Antibody Fv variants against a FecR domain protein

The binder covers a face of beta strands and adjoining loops on a FecR domain-containing protein from Pseudomonadaceae. This surface mixes nonpolar side chains with arginine, lysine and exposed backbone.

Target sequence: MPEVIGLVRSVDGASRFINRGQVAPVRLGQALVVGAVLETDQGRLGLALNDGTRLVLGPDSRLRLAAFEFAPARRALGFRARLERGSLYLKGGELTRLAEAALRIDTADGQVTLDGAAGVLVRAGR

Starting Fv: VH: EVTLKESGPALVKPTQTLTLTCTFSGFSLSTSYDEFGWIRQPPGKALEWLANIDFRDRKYYNPSLKNRLTISKDTSKNQVVLTMTNMDPVDTATYYCAREIQLWFHVWGQGTMVTVSS VL: DIQMTQSPSSLSASVGDRVTITCLASEDIGNDLAWYQQKPGKAPKLLIYATAFLQHGVPSRFSGSGSGTDYTLTISSLQPEDFATYYCQQSYSNAYTFGGGTKVEIK

Backbone model:
Amino acid sequence: MPEVIGLVRSVDGASRFINRGQVAPVRLGQALVVGAVLETDQGRLGLALNDGTRLVLGPDSRLRLAAFEFAPARRALGFRARLERGSLYLKGGELTRLAEAALRIDTADGQVTLDGAAGVLVRAGR
Amino acid sequence: EVTLKESGPALVKPTQTLTLTCTFSGFSLSTSYDEFGWIRQPPGKALEWLANIDFRDRKYYNPSLKNRLTISKDTSKNQVVLTMTNMDPVDTATYYCAREIQLWFHVWGQGTMVTVSS
Amino acid sequence: DIQMTQSPSSLSASVGDRVTITCLASEDIGNDLAWYQQKPGKAPKLLIYATAFLQHGVPSRFSGSGSGTDYTLTISSLQPEDFATYYCQQSYSNAYTFGGGTKVEIK
């Protein structure tokens, strides 16, 4: 069973969960796993990771969940994702409190690293 | 479709305790990952945040009112409850409950007016 | 204990005008800022969240911008239904605060 790293907390509009080549509509409470892709049309998705990191995937957006580790006792702390298209809001949870540069969002234009408590907007592409 | 409805007394005397209930429909509190909050608005004045409760039953209060406020959930009744002690005429306001999704109050009730007078 | 200062407190404008409302935070709140619209006798309605994300169903003439302590709501071409009071709200801290409101009146 793939390890669950978070959940979908809100669904507004049509969206897809893509994992291991399988495509399904996103549902409220959808389990998130490393390697999955979330894709929105005109609406948006609210996500929460196991460390309390909160994400909002904006409209016309595509997000790939690349890595997640939350094991403070072993100092295995990190979240990586790639925003391939669209917009993403993030507000860090325990990962950003416990480790510097623990959250990283990749885009075609570069990388965004999150520090501190403030939320960050990331936009991808031109 | 999620809806919220506030209920409680329209009139309260000074020093009494106000209890307000917010009843939800369109989802179950027992399966929700959302936060819920209370906001008030005195007549003709700005909005004032009062309290939040999250899905893990953590509670957050306006620091200036913290000693007077209690927020709780009753998942069996699909309700969120606010209690405010030692009411005063300055507490006269419309009281709203709201569903918070990812830090933002997405859905609001219609509000209930509470008047505090002798 | 973050103070949110809105300006102006009120304004009058004609249909078709560009309207700008500002919100100043007493400290850096990042992108943890929302805008609400409230019409007389009604509950507030979320317009913009995370500084610039437009809520579903909100017309594209509404936009938000800003960072740090300075935030702006813009209505690019004012419509009669935009007569309302507008509030900003920070959610950076565990003690949310609203701005004092800006009343927009149509001339």
């Amino acid at each position: 069973m793939p390890e669950v790293i978070g959940l979908v907390r809100s669904v507004d509009g049509a969206s897809r969960f893509i994992n291991r080549g399988q495509v399904a509509p996103v549902r409220l409470g959808q389990a998130l796993v490393v390697g999955a892709v979330l894709e929105t049309d005109q609406g948006r998705l609210g996500l929460a990771l196991n460390d309390g990191t909160r994400l909002v995937l904006g409209p016309d957006s595509r997000l790939r969940l690349a890595a997640f580790e939350f094991a403070p006792a072993r100092r295995a702390l990190g979240f990586r994702a790639r925003l391939e298209r669209g917009s993403l809001y993030l507000k860090g949870g325990e990962l950003t409190r416990l480790a510097e540069a623990a959250l990283r969002i990749d885009t075609a234009d570069g990388q965004v690293t999150l520090d501190g408590a403030a939320g960050v907007l990331v936009r991808a592409g031109r | 479709e999620v809806t919220l409805k506030e209920s409680g007394p329209a009139l309260v005397k000074p020093t009494q305790t106000l209890t307000l209930t917010c009843t939800f429909s369109g989802f179950s509190l027992s399966t929700s990952y959302d936060e819920f909050g209370w906001i008030r608005q005195p007549p003709g004045k700005a909005l004032e945040w009062l309290a939040n409760i999250d899905f893990r039953d953590r509670k957050y209060y306006n620091p200036s009112l913290k000693n007077r406020l209690t927020i709780s959930k009753d998942t069996s009744k699909n309700q969120v409850v606010l209690t405010m002690t030692n009411m005063d005429p300055v507490d006269t306001a419309t009281y709203y409950c709201a569903r918070e999704i990812q830090l933002w109050f997405h859905v609001w009730g219609q509000g209930t007016m509470v008047t505090v007078s002798s | 204990d973050i103070q949110m200062t809105q300006s102006p407190s009120s304004l009058s404008a004609s249909v078709g005008d560009r309207v700008t409302i500002t919100c100043l935070a007493s400290e850096d709140i990042g992108n943890d800022l929302a805008w609400y619209q409230q019409k007389p006798g009604k509950a507030p309605k979320l317009l913009i969240y995370a500084t610039a994300f437009l809520q579903h169903g909100v017309p594209s003439r509404f936009s938000g911008s800003g960072s740090g302590t300075d935030y702006t709501l813009t209505i690019s071409s004012l419509q009669p239904e935009d007569f309302a009071t507008y509030y900003c709200q920070q959610s950076y801290s565990n003690a949310y605060t609203f701005g004092g409101g800006t009343k927009v009146e149509i001339k």

Every structure and every change in binding described here is computed, not measured. The prefixes H: and L: mark the binder's heavy and light chains, and unprefixed residues are the target's. Numbering is sequential along each chain.

Variant 1 is H:p.Glu35Trp/L:p.Tyr49Ala. H:Glu35 in CDR-H1 forms a salt bridge with Arg54, and the framework residue L:Tyr49 rests against Arg44 and Val56. This binder is predicted to stick worse than the starting design. No reliable pose emerges; losing the charge pair, the ring or both may be responsible.

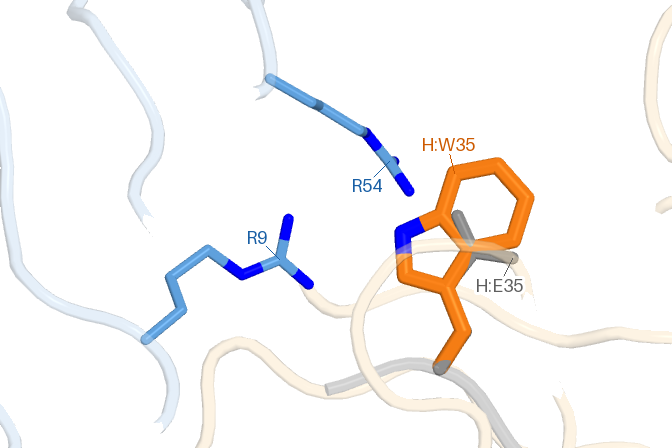
H:p.Glu35Trp is overlaid on the earlier pose near Arg9 and Arg54, with the old side chain gray, the new one orange and target residues blue. The close-ups each come from a single predicted structure, whose polar contacts are dashed; some don't hold up in repeat predictions, and the text doesn't count them.

Variant 2 is L:p.Asp32Ser/L:p.Phe53Lys. L:Asp32 in CDR-L1 pairs with Lys91 and hydrogen-bonds to Tyr89 and the Gly119 backbone. L:Phe53 in CDR-L2 covers Val56, Ser87, Tyr89 and Leu121. Predicted affinity is lower, and the pose is uncertain. Serine cannot form a salt bridge, and lysine probably suits the largely nonpolar patch poorly.

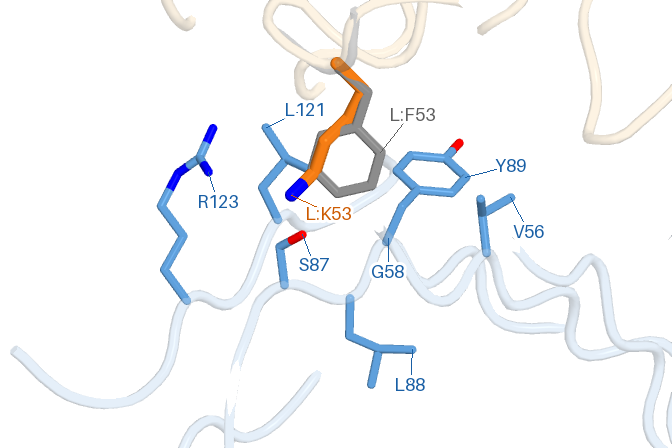
L:p.Phe53Lys is overlaid on the earlier pose beside Val56, Tyr89 and Leu121.

Variant 3, L:p.Asp32Glu/L:p.Tyr49Asn, lengthens the acid facing Lys91 and replaces the ring against Arg44 and Val56 with a small amide. Computed affinity decreases. The model cannot place the binder confidently, and keeping the negative charge is evidently not enough in this combination.

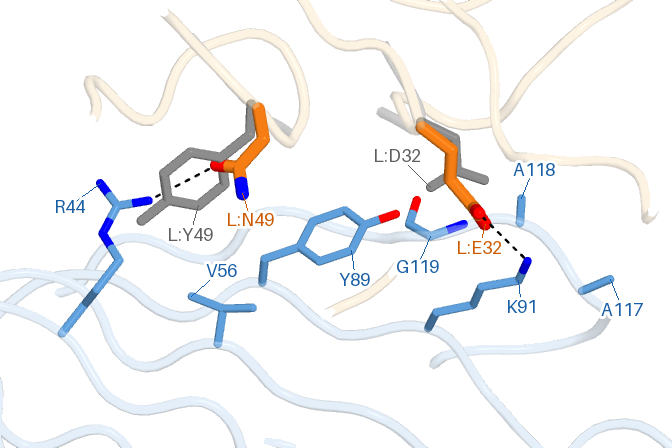
L:p.Asp32Glu/L:p.Tyr49Asn is shown with Arg44, Val56, Tyr89 and Lys91.

Variant 4 is L:p.Gly30Tyr/L:p.Phe53Val. L:Gly30 in CDR-L1 only grazes Ala118 and Gly119, while L:Phe53 lies on the patch around Tyr89. The change is predicted to hurt binding. No dependable pose results; tyrosine may crowd the loop, or valine may cover too little of the patch.

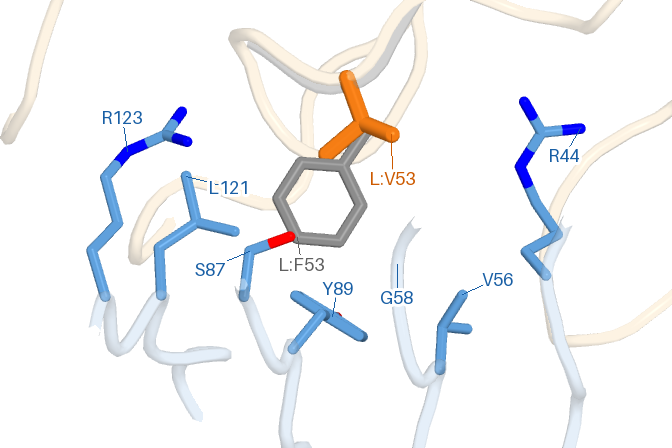
L:p.Phe53Val is overlaid on the earlier pose near Val56, Tyr89 and Leu121.

Variant 5 is L:p.Asn31Thr/L:p.Ala50Thr. L:Asn31 in CDR-L1 hydrogen-bonds to the Gly119 backbone and touches Tyr89 and Leu121, and L:Ala50 in CDR-L2 also meets Tyr89. The modelled binder sticks worse than the start. Its placement is unresolved, but branched threonines may fit badly in these close quarters.

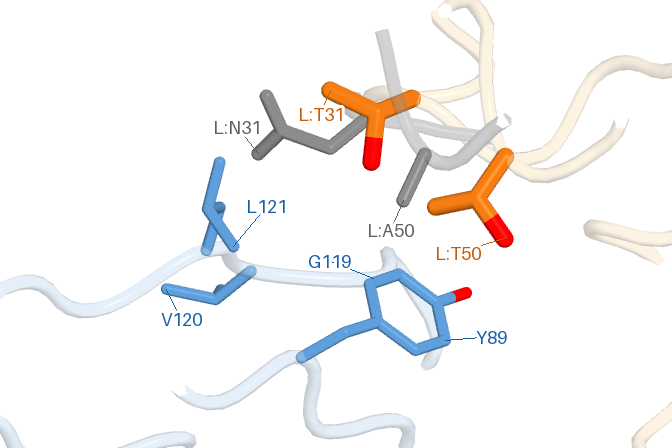
L:p.Asn31Thr/L:p.Ala50Thr is shown with Tyr89, Gly119, Val120 and Leu121.

Variant 6 is H:p.Ile101Gln/L:p.Tyr49Asp. H:Ile101 in CDR-H3 brushes Ser10, and L:Tyr49 leans on Arg44 and Val56. Expected affinity is lower, with no trustworthy pose. An acid near Arg44 might seem attractive, but both edits give up nonpolar surface, which may matter more.

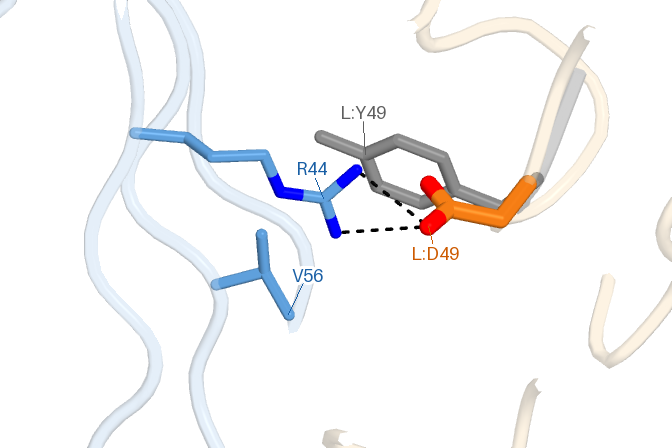
L:p.Tyr49Asp is shown beside Arg44 and Val56.

Variant 7 is H:p.Leu103Pro/L:p.Phe53Lys. H:Leu103 in CDR-H3 lies against Lys91, and L:Phe53 against the Tyr89 patch. Predicted affinity decreases, and the starting design remains the best so far. The pose is unsettled; proline could distort the loop, and lysine could be costly to bury.

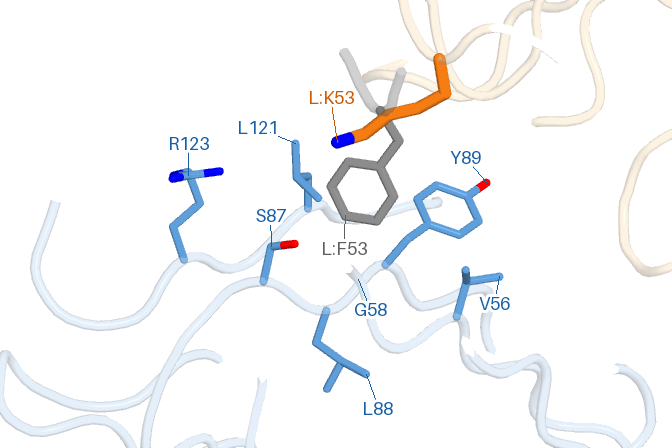
L:p.Phe53Lys is shown with Val56, Ser87, Tyr89 and Leu121.

Variant 8 is H:p.Phe55Tyr/H:p.Ile101Phe. H:Phe55 in CDR-H2 scarcely reaches Arg9, and H:Ile101 scarcely reaches Ser10. The change helps predicted binding, and both edits carry forward. H:Tyr55 now sits against Arg9 and H:Phe101 against Ser10, while H:Tyr33 gains Gly29 and L:His56 loses Asp12. The larger side chains probably close gaps, though neither edit can be credited alone.

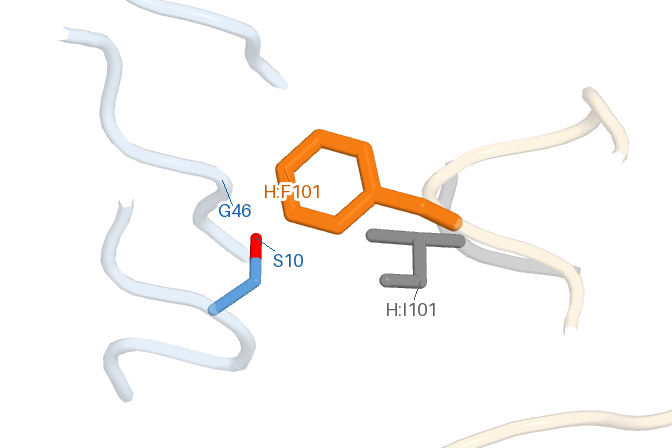
H:p.Ile101Phe is shown with Ser10 and Gly46.

Variant 9 is L:p.Phe53Lys alone, replacing a ring that now touches Val56, Ser87, Leu88, Tyr89 and Leu121. This binder is predicted to stick far worse than the best design so far, and it has no reliable pose. The single edit suggests that this patch needs a broad nonpolar face, which a flexible, charged chain cannot supply.

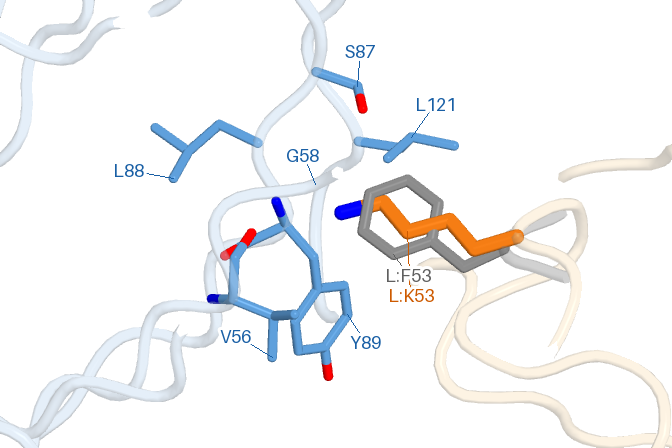
L:p.Phe53Lys is overlaid on the earlier pose near Val56, Leu88, Tyr89 and Leu121.

Variant 10, H:p.Tyr55Trp, enlarges the ring lying on Arg9. Computed affinity is similar, so H:Tyr55 stays. Tryptophan keeps the Arg9 contact, and H:Phe101 picks up Val56. Either ring seems to offer the arginine enough surface.

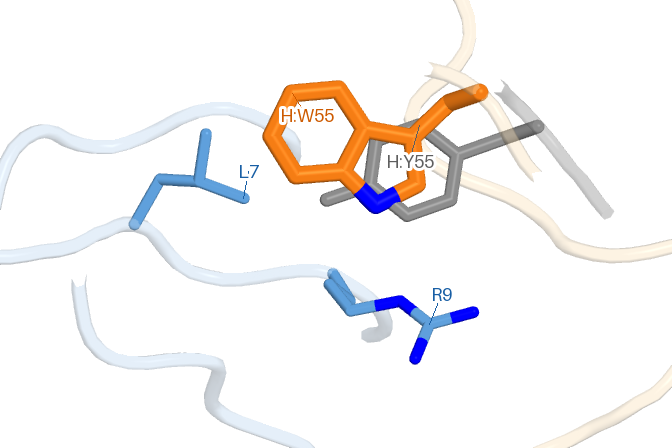
H:p.Tyr55Trp is shown beside Leu7 and Arg9.

Variant 11 is H:p.Glu35Asp/L:p.Tyr92Met. In the best design so far, H:Glu35 lies against Arg9 and makes its salt bridge there. L:Tyr92 in CDR-L3 touches Ala117 and Ala118, and its backbone hydrogen-bonds to Lys91. Predicted affinity increases greatly, and both edits are kept. H:Asp35 retains the bridge and L:Met92 the same partners. H:Gln102 gains Arg54 but loses Gly46, and L:Phe53 loses Leu88. These small contact changes do not explain so large a gain.

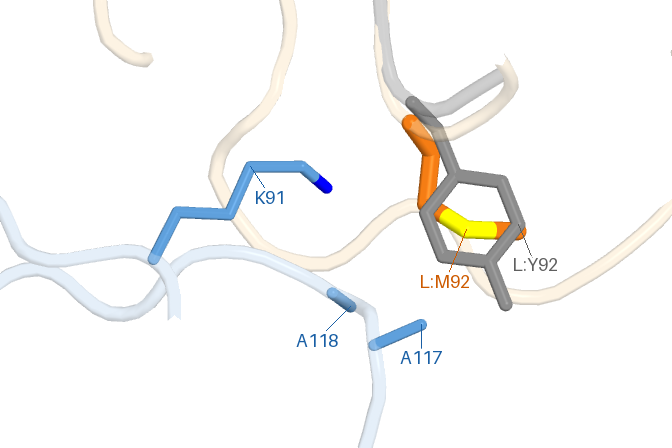
L:p.Tyr92Met is shown with Lys91, Ala117 and Ala118.

Variant 12, L:p.Phe53Trp, enlarges the ring over Val56, Gly58, Ser87, Tyr89 and Leu121. The change helps modelled binding and carries forward. Tryptophan keeps those partners and adds Arg44 and Leu88, although L:Asn31 leaves Tyr89. The wider indole probably covers the patch more fully.

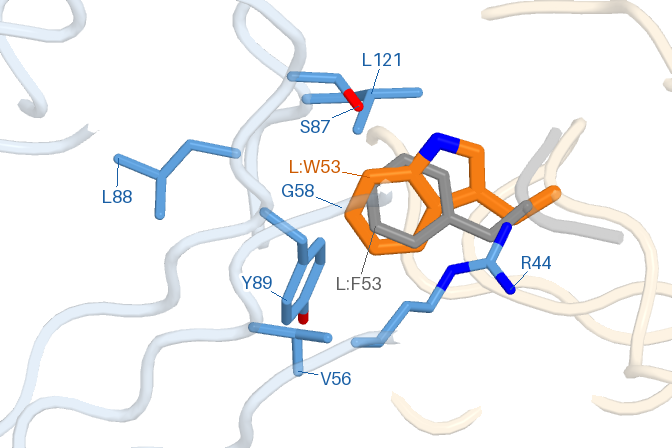
L:p.Phe53Trp is shown with Arg44, Val56, Leu88, Tyr89 and Leu121.

Variant 13, L:p.Asp32Met, replaces the acid bonded to Lys91, Tyr89 and Gly119. The binder is expected to stick far worse than the best design so far. Methionine touches these residues and Val120, but the polar bonds vanish and the pose shifts. H:Tyr55 moves from Arg9 to Ala48 and the Leu49 backbone, H:Arg56 bonds to the Asn50 backbone, and H:Tyr33 leaves Leu28 and Gly29. The aspartate's bonds likely help set the binder's orientation.

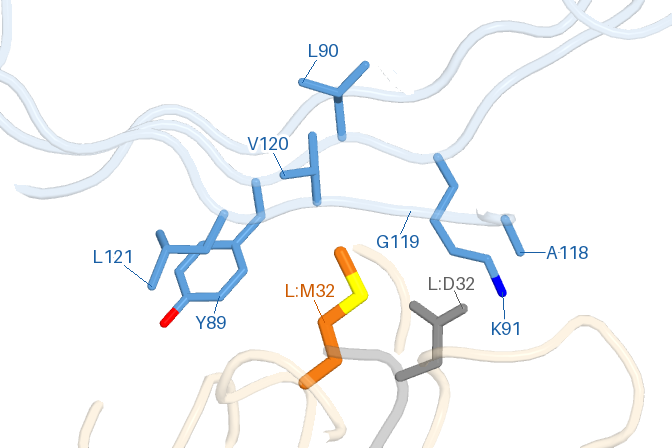
L:p.Asp32Met is shown with Tyr89, Lys91, Gly119 and Val120.

Variant 14 is H:p.Gln102Trp/L:p.Tyr49Gln. H:Gln102 in CDR-H3 hydrogen-bonds to the backbones of Leu47 and Leu55 and touches Arg54 and Val56. L:Tyr49 both rests on and hydrogen-bonds to Arg44. Predicted affinity is far lower. H:Trp102 spreads over more surface, including Arg9 and Ala48, without the backbone bonds. L:Gln49 keeps only the hydrogen bond, and L:Trp53 trades Leu88 for Pro59. Added bulk apparently cannot repay the lost bonds and ring packing.

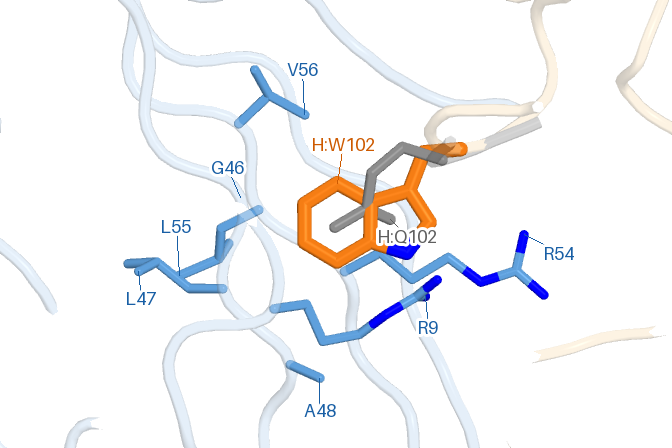
H:p.Gln102Trp is shown with Arg9, Leu47, Arg54, Leu55 and Val56.

Variant 15 is L:p.Asn31Gly/L:p.Trp53Tyr. L:Asn31 now bonds to the backbones of Gly119 and Leu121 and touches Val120, while L:Trp53 spans the Tyr89 patch. Computed affinity decreases sharply, and no clear pose remains. Glycine may loosen CDR-L1, and tyrosine offers a smaller, more polar ring.

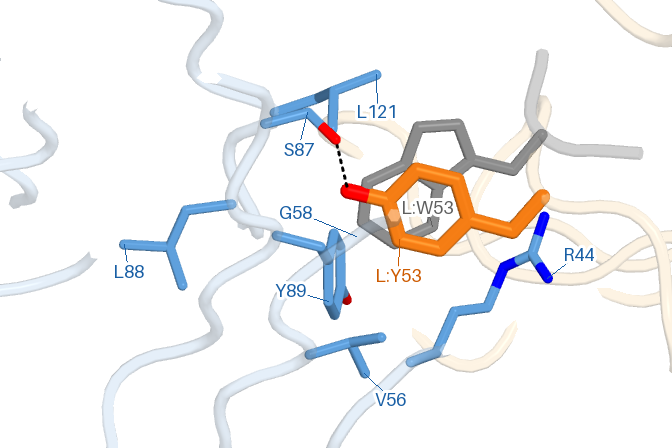
L:p.Trp53Tyr is shown with Arg44, Val56, Tyr89 and Leu121.

Variant 16, H:p.Arg56Lys, alters a CDR-H2 residue that just skims Asn50 and Gly52. The change is about neutral for predicted binding and is not kept. Lysine makes no lasting contact, consistent with a peripheral position.

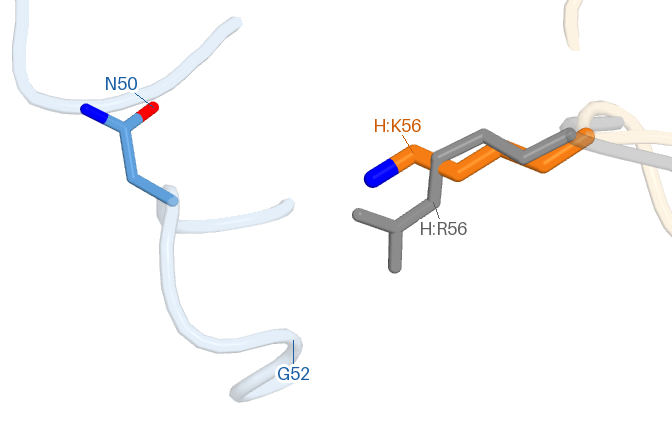
H:p.Arg56Lys is shown near Asn50 and Gly52.

Variant 17, L:p.Asp32Glu/L:p.Trp53Phe, lengthens the acid paired with Lys91 and returns phenylalanine to the Tyr89 patch. This binder is predicted to stick far worse than the best design so far, and it cannot be placed reliably. Phenylalanine supports a pose in earlier designs, so glutamate overreaching its partners is a plausible cause, though no variant isolates it.

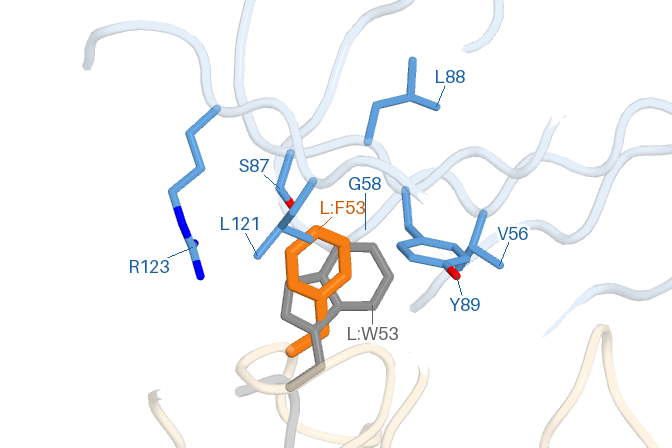
L:p.Trp53Phe is shown with Val56, Ser87, Tyr89 and Leu121.

The best design overall is variant 12, carrying H:p.Glu35Asp/H:p.Phe55Tyr/H:p.Ile101Phe/L:p.Phe53Trp/L:p.Tyr92Met. Its interface is modelled with confidence, and it is predicted to bind far better than the start.

Final Fv: VH: EVTLKESGPALVKPTQTLTLTCTFSGFSLSTSYDDFGWIRQPPGKALEWLANIDYRDRKYYNPSLKNRLTISKDTSKNQVVLTMTNMDPVDTATYYCAREFQLWFHVWGQGTMVTVSS VL: DIQMTQSPSSLSASVGDRVTITCLASEDIGNDLAWYQQKPGKAPKLLIYATAWLQHGVPSRFSGSGSGTDYTLTISSLQPEDFATYYCQQSMSNAYTFGGGTKVEIK

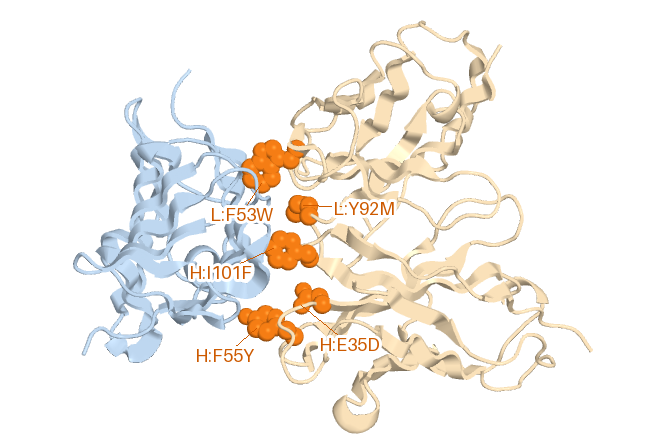
The final complex shows the target in pale blue and the binder in pale orange, with side chains that differ from the start as orange spheres.

The predictions favor a broad aromatic residue, best met by L:Trp53, on the patch formed by Val56, Tyr89 and Leu121. Around it they favor closely fitted polar groups: the short acid L:Asp32 at Lys91 and Tyr89 and, judging from paired edits, L:Asn31 and H:Gln102 against exposed backbone. The ring of L:Tyr49 beside Arg44 also appears worth keeping. At Arg9 and Ser10, the favored set is the acid H:Asp35 with the aromatics H:Phe101 and H:Tyr55, where H:Trp55 does about as well. Flexible, nonpolar L:Met92 suits Ala117 and Ala118, though its benefit cannot be separated from that of H:Asp35. The predictions argue against lysine on the aromatic patch, against shrinking the ring there, and against trading hydrogen bonds or a salt bridge for nonpolar bulk, even when the replacement touches more of the target.